The target is an anti-sigma factor antagonist from Chloroflexota: MIEVNVAQQGQVAVITVVGRVDSNTASEFDASLTGVIDKGTTQIVVDLSAVNYMSSAGLRVLVSALQKVQRVSGDVRLVQPTERVQEIIEMSGMDTIFQIFSTQVAATNSYTN

The starting binder is a nanobody: QVQLVESGGGLVQAGGSLRLSCAASGFTFGIITMAWYRQAPGKEREWVAAIKPKSDWIRYADSVKGRFTISRDNAKNTVYLQMNSLKPEDTAVYYCNVWVLYPEYGLGEYWGQGTQVTVSA

Modelled complex:
């Protein structure tokens, strides 16, 4: 079970995820990100501070979203992955393609100059 | 298709050593991060160690630091886990793990069948 909250801050969408992102919940996560992208938002922040587990399915959702927005010079930037999620990001090598921040403010400000 | 085959497990006395191997095929080994996990009976699978392609980034779980060494041989498409000073709590099935990013299909995660390590008192 996951909870996904989307808050629009100017041109930046801040997406806060709570719970486990696994094969059972990844489609809900994907739908939320896709919905934001389909509305034209290309500057995305995903707050992972309340995600206690992320599987390959969840990581694929993040990578898919990144690939979509990068085609139009956008990005997906991550906030405060938990220790467990940080491990998966690093072990998969995806820490080389995502920018990771300690706070939402730092991540949203990174899109302004 | 991705295949991962672990070997080198067995029965060993506490304080002993074992060297695990994971032979990999079906992807470009030299550009992929490889990891070891283990699962003890009745417990969740836990991460043990990981190594990036150039061996320039290596990480260990706190429970194995100083006792286990991960390494890779990219010419043989093989990752190793040298386990020294083994303890009964190291008893588990050990799995190797890889993530592969495909431009057209996205990110996949793959596991071997595992190799049993049993450490007797």
């Amino acid at each position: 079970m996951i909870e996904v909250n989307v808050a629009q801050q100017g041109q930046v969408a801040v997406i806060t995820v709570v719970g486990r992102v696994d094969s059972n919940t990844a489609s809900e996560f994907d739908a939320s990100l896709t919905g934001v992208i389909d509305k034209g938002t290309t500057q995305i922040v995903v707050d992972l501070s309340a995600v206690n587990y992320m599987s390959s399915a969840g990581l694929r959702v993040l990578v898919s979203a990144l690939q979509k927005v990068q085609r139009v010079s956008g990005d997906v930037r991550l906030v405060q992955p938990t220790e467990r999620v940080q491990e998966i990001i690093e072990m998969s090598g995806m820490d080389t393609i995502f920018q990771i921040f300690s706070t939402q403010v730092a991540a949203t400000n990174s899109y302004t100059n | 298709q991705v295949q991962l085959v672990e070997s080198g497990g067995g029965l060993v006395q506490a304080g002993g050593s074992l060297r695990l191997s994971c032979a990999a095929s079906g992807f470009t080994f030299g550009i992929i991060t490889m990891a070891w996990y283990r699962q003890a009976p009745g417990k969740e699978r836990e991460w043990v160690a990981a190594i990036k392609p150039k061996s320039d980034w290596i990480r260990y779980a706190d429970s194995v630091k100083g006792r286990f060494t991960i390494s890779r041989d990219n010419a043989k498409n093989t990752v190793y886990l040298q386990m020294n000073s083994l303890k009964p709590e190291d008893t588990a099935v050990y799995y190797c793990n890889v993530w592969v990013l495909y431009p057209e299909y996205g990110l996949g995660e793959y596991w071997g069948q595992g190799t049993q390590v049993t450490v007797s008192a």

Residues are numbered sequentially along each chain, without an antibody numbering scheme. All the structures and outcomes here are computed, and none has been measured in an experiment.

The site is a mostly helical surface of the target. One stretch presents Ser56, Leu59, Arg60, Val63 and Gln67, and another runs from Glu87 to Ile97, with Gly93 in a loop. The nanobody's Thr33, Trp47 and Ala50 gather around target Met91. In CDR2, Trp57 rests on target Glu90, and Lys52 forms a salt bridge with target Asp95. CDR3 contributes Trp99, Leu107 and Glu109. Each candidate is made from the best design so far, the incumbent, and compared with it.

The first candidate changes leucine 101 to isoleucine in CDR3, and it scores below the incumbent. Leu101 only grazes target Val63 and Met94, yet with isoleucine the nanobody has no reliably predicted placement. So light a contact does not explain the result, though branching closer to the backbone may disturb the loop.

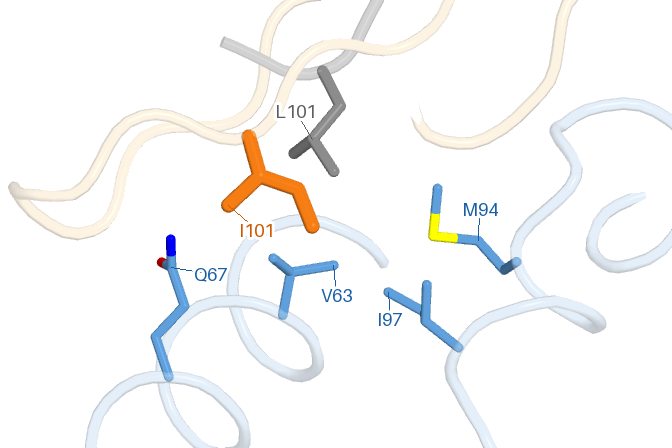
Leucine 101 to isoleucine near target Val63, Gln67, Met94 and Ile97, with the old side chain gray, the new one orange and target residues blue. The close-ups each come from a single predicted structure, whose polar contacts are dashed; the description keeps to bonds found in a majority of the models.

Changing alanine 35 to phenylalanine in CDR1 and leucine 107 to alanine in CDR3 is predicted to be damaging. Ala35 has no steady contact with the target, whereas Leu107 lies against target Leu59, Arg60, Val63 and Met94. No dependable pose emerges for the pair. Alanine would leave that largely hydrophobic patch uncovered, but the bulky ring at 35 could also be responsible.

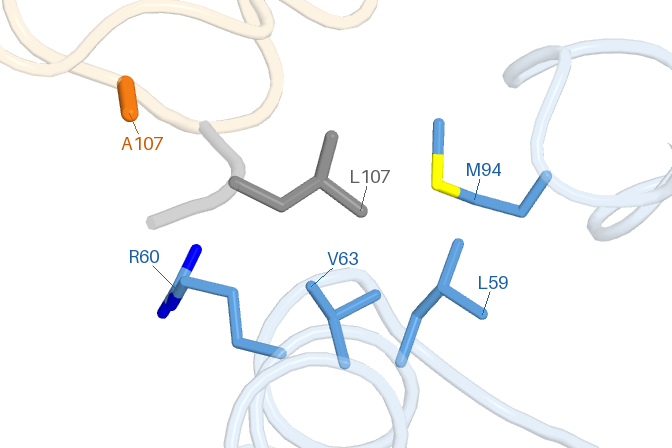
Leucine 107 to alanine, overlaid on the incumbent's pose, with target Leu59, Arg60, Val63 and Met94.

Glycine 108 to proline, also in CDR3, scores below the incumbent. The glycine just brushes target Arg60, and the proline variant cannot be placed with confidence. Glycine allows backbone angles that proline forbids, so the cost may lie in the shape of the loop beside Leu107.

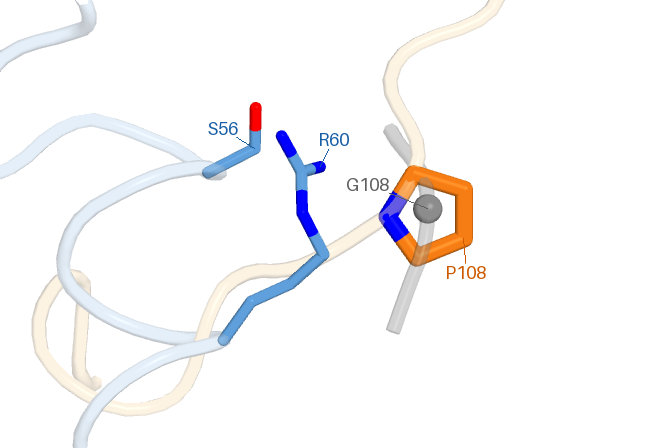
Glycine 108 to proline, overlaid on the incumbent's pose, near target Ser56 and Arg60.

In CDR2, lysine 52 to threonine is predicted to be damaging. The lysine's long, positively charged side chain pairs with target Asp95. Threonine is short and neutral, and losing the salt bridge plausibly explains why the modelled complex becomes uncertain.

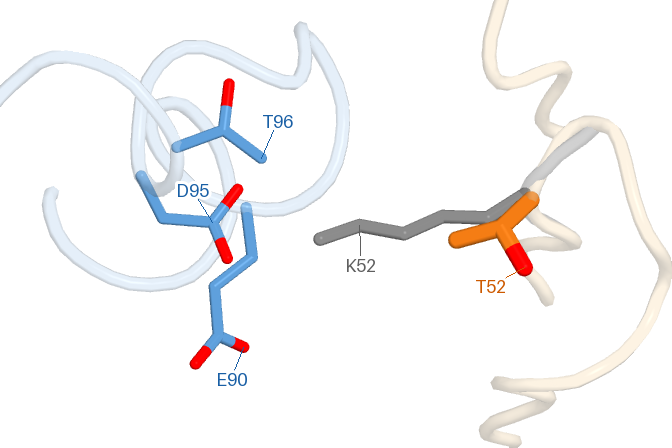
Lysine 52 to threonine, overlaid on the incumbent's pose, with target Glu90, Asp95 and Thr96.

Another candidate combines tryptophan 57 to asparagine with leucine 107 to glutamine, and it scores below the incumbent. Trp57 covers target Glu90, and Leu107 occupies the patch around target Leu59 and Val63. Both give way to polar amides, and no clear pose results. Lost nonpolar packing is a likely cause, although the two effects cannot be separated.

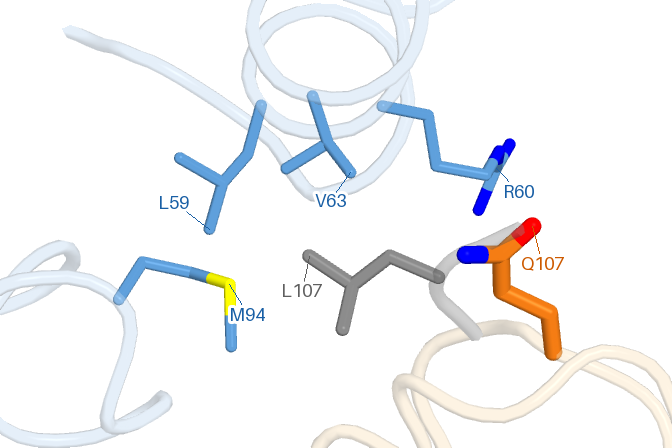
Leucine 107 to glutamine, overlaid on the incumbent's pose, facing target Leu59, Arg60, Val63 and Met94.

Tryptophan 99 to phenylalanine in CDR3 is predicted to be advantageous. The tryptophan touches target Ser56, Leu59, Ile88 and Ser92. Phenylalanine keeps these contacts except for Ile88, and the nanobody's Glu109 also stops packing against target Ser56. The gain therefore does not come from added contacts; perhaps the smaller ring sits more easily between the two stretches of the site. This candidate becomes the incumbent.

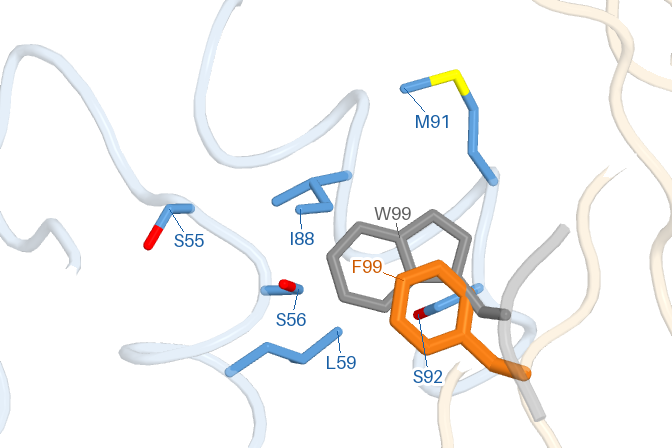
Tryptophan 99 to phenylalanine among target Ser56, Leu59, Ile88, Met91 and Ser92.

With phenylalanine 99 to proline and tyrosine 105 to serine, both in CDR3, the design scores far below the incumbent. Phe99 meets target Ser56, Leu59 and Ser92, while Tyr105 makes no lasting contact. The variant has no trustworthy pose. Proline is the likelier cause, since it removes the aromatic ring and constrains the backbone, but it is not tested alone.

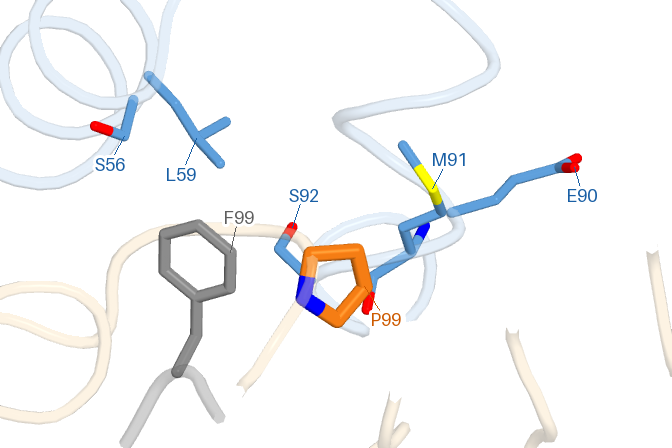
Phenylalanine 99 to proline, overlaid on the incumbent's pose, near target Ser56, Leu59, Met91 and Ser92.

Pairing phenylalanine 29 to aspartate in CDR1 with tyrosine 105 to arginine is predicted to be advantageous. Position 29 has no steady target contact before or after, and Arg105 gains only a glancing one with target Gln67. More changes elsewhere. The nanobody's Ile32 now packs against target Gly93, Thr33 hydrogen bonds to the backbone of that glycine, and Lys52 hydrogen bonds to the backbone of target Glu90. Meanwhile, Phe99 loses touch with target Ser56. The nanobody seems to settle a little differently, an indirect effect that cannot be assigned to either substitution. Both are carried forward.

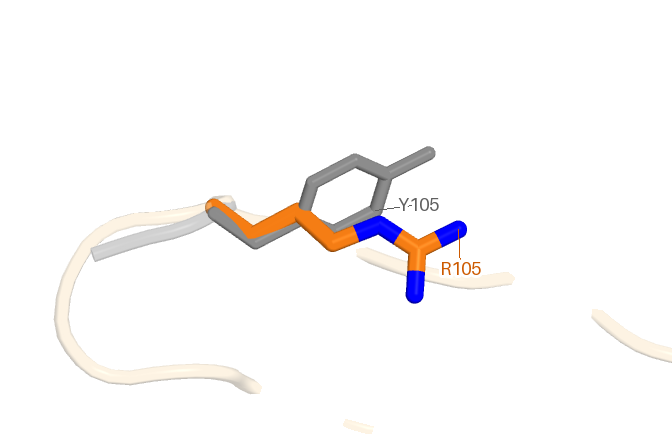
Tyrosine 105 to arginine, with no target residue close enough to be drawn.

Phenylalanine 99 to aspartate scores far below the new incumbent. The ring rests against target Ser92, and with aspartate the prediction finds no secure placement. A small, charged group probably cannot fill the space a ring occupies, and shielding it from water would be costly.

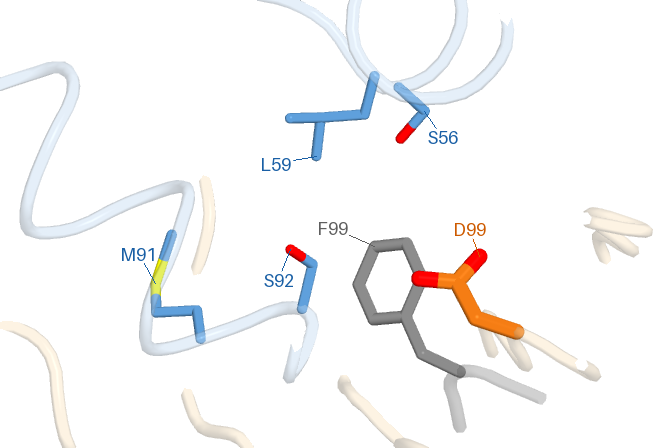
Phenylalanine 99 to aspartate beside target Ser56, Leu59, Met91 and Ser92.

Lysine 52 to asparagine, together with glycine 106 to asparagine in CDR3, is predicted to be severely damaging. Lys52 engages both the side chain of target Asp95 and the backbone of Glu90, while Gly106 skims target Val63 and Gln67. The variant's pose is unresolved. Asparagine can donate hydrogen bonds but lacks lysine's reach and charge, and a side chain at 106 may add a penalty of its own.

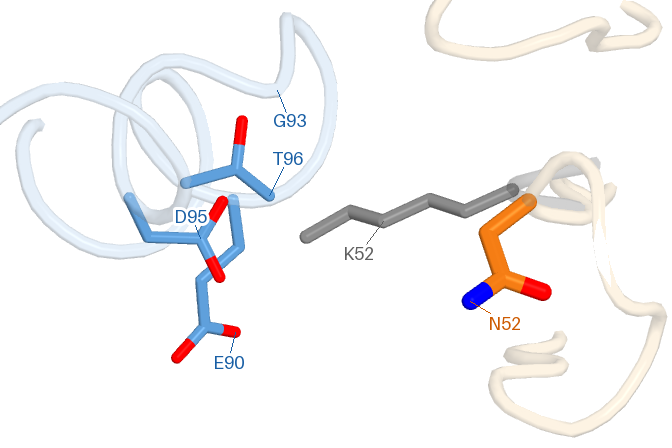
Lysine 52 to asparagine, overlaid on the incumbent's pose, with target Glu90, Gly93, Asp95 and Thr96.

A candidate with lysine 52 to glutamate and glycine 106 to serine scores far below the incumbent. The same contacts are at stake, and again no convincing pose appears. Glutamate would set a negative charge near target Asp95 and Glu90, turning attraction into repulsion, although the serine's share in the result is unknown.

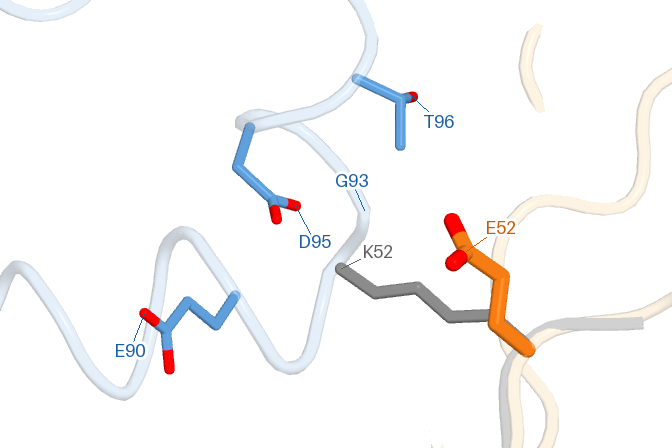
Lysine 52 to glutamate, overlaid on the incumbent's pose, near target Glu90, Asp95 and Thr96.

Isoleucine 32 to leucine in CDR1 scores above the incumbent. Both residues pack against target Gly93, so the contacts do not account for the gain. Glycine leaves the target's backbone exposed, and leucine, which branches farther out, may lie over it more comfortably. Leu32 is retained.

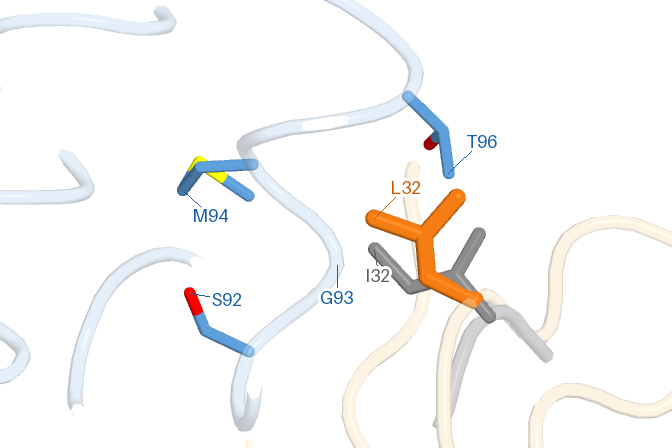
Isoleucine 32 to leucine beside target Ser92, Gly93, Met94 and Thr96.

On its own, glycine 106 to arginine is predicted to be damaging. The glycine lies lightly against target Val63 and Gln67, but the arginine finds no stable partner. Neighboring Arg105 gains packing on target Gln67 and a hydrogen bond to target Gln70. However, the backbone of the nanobody's Tyr102 loses its hydrogen bond to target Gln67, and Leu107 comes away from target Val63. A side chain at 106 seems to rearrange the loop, trading useful contacts for less valuable ones.

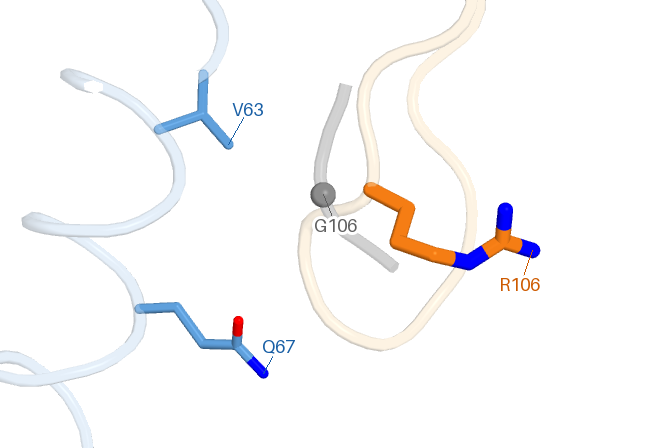
Glycine 106 to arginine near target Val63 and Gln67.

Combining lysine 52 to serine with leucine 107 to phenylalanine is predicted to be highly damaging. In the incumbent, Lys52 packs against target Thr96 as well as bonding to Glu90 and Asp95, and Leu107 still covers its hydrophobic patch. The variant cannot be positioned reliably. Serine is probably too short for the lysine's role, so this result says little about whether a ring could fit at 107.

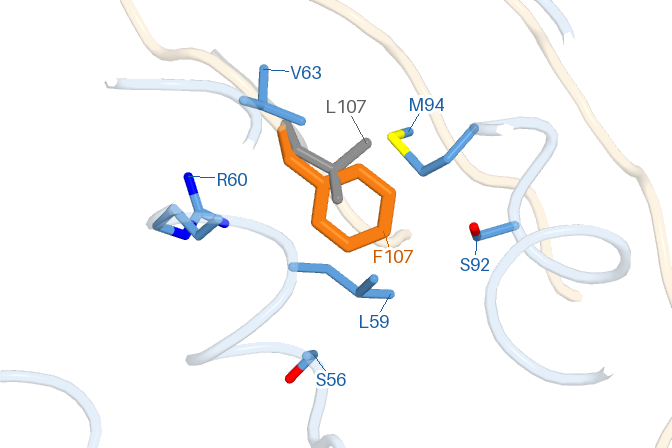
Leucine 107 to phenylalanine among target Leu59, Arg60, Val63 and Met94.

Lysine 52 to threonine, now made in the current incumbent, scores far below it. Once more the pose is uncertain. With no accompanying substitution, the loss belongs to position 52, and it suggests that the links to target Glu90, Asp95 and Thr96 remain central despite the gains elsewhere.

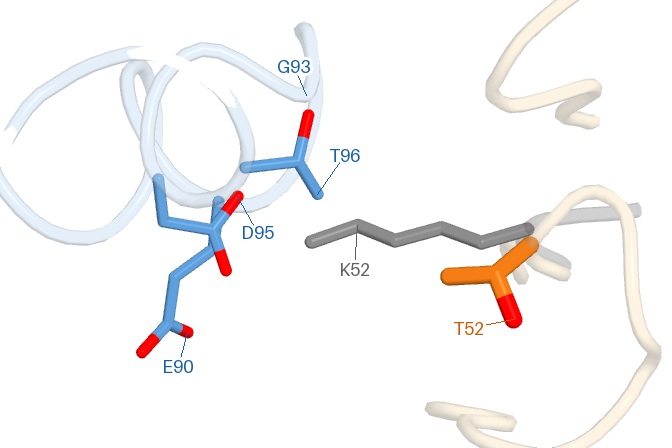
Lysine 52 to threonine, overlaid on the incumbent's pose, with target Glu90, Gly93, Asp95 and Thr96.

Phenylalanine 99 to tyrosine is predicted to be tolerated, scoring about level with the incumbent. Phenylalanine here touches target Leu59 and Ser92, and tyrosine keeps only Ser92. The ring appears to be what counts, with the hydroxyl bringing no evident benefit. Phe99 stays.

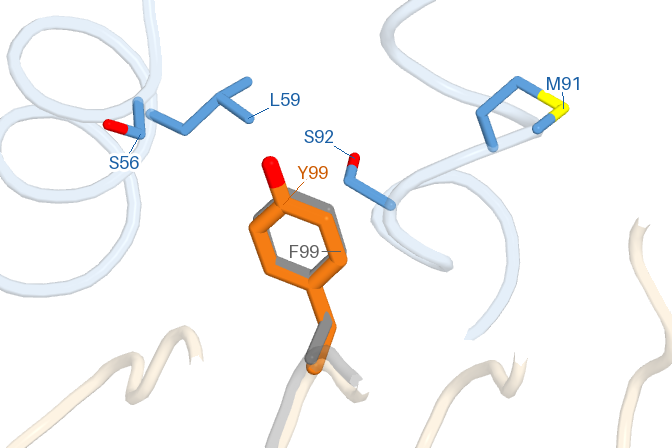
Phenylalanine 99 to tyrosine beside target Ser56, Leu59, Met91 and Ser92.

The best design overall carries Asp29, Leu32, Phe99 and Arg105. It scores far above the starting nanobody, and its interface is predicted with confidence.

Its sequence is: QVQLVESGGGLVQAGGSLRLSCAASGFTDGILTMAWYRQAPGKEREWVAAIKPKSDWIRYADSVKGRFTISRDNAKNTVYLQMNSLKPEDTAVYYCNVFVLYPERGLGEYWGQGTQVTVSA

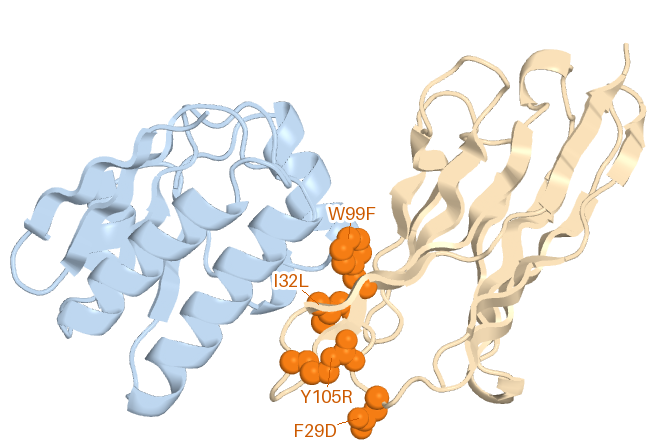
The whole final complex, with the target pale blue, the nanobody pale orange and the side chains that differ from the start as orange spheres.

For this target, the predictions favor nonpolar packing supported by a well-placed positive charge. The clearest preferences on the nanobody are lysine at 52, reaching target Asp95 and the Glu90 backbone, and a single aromatic ring at 99, close to target Ser92. Leucine is preferred to isoleucine both at 32, over target Gly93, and at 101, which in the best design lies against target Ile97.

Leu107 on the patch formed by target Leu59, Arg60, Val63 and Met94 looks worth keeping, as does Trp57 on target Glu90, though neither is changed in isolation. Thr33, Trp47 and Ala50 surround target Met91 but are untested. The Tyr102 backbone and Glu109 add hydrogen bonds to target Gln67 and Ser56, respectively. Asp29 and Arg105 are supported only as a pair.

The predictions argue against short or acidic side chains at 52, against aspartate and probably proline at 99, and against replacing the CDR3 glycines with arginine at 106 or proline at 108, even though those glycines hardly meet the target.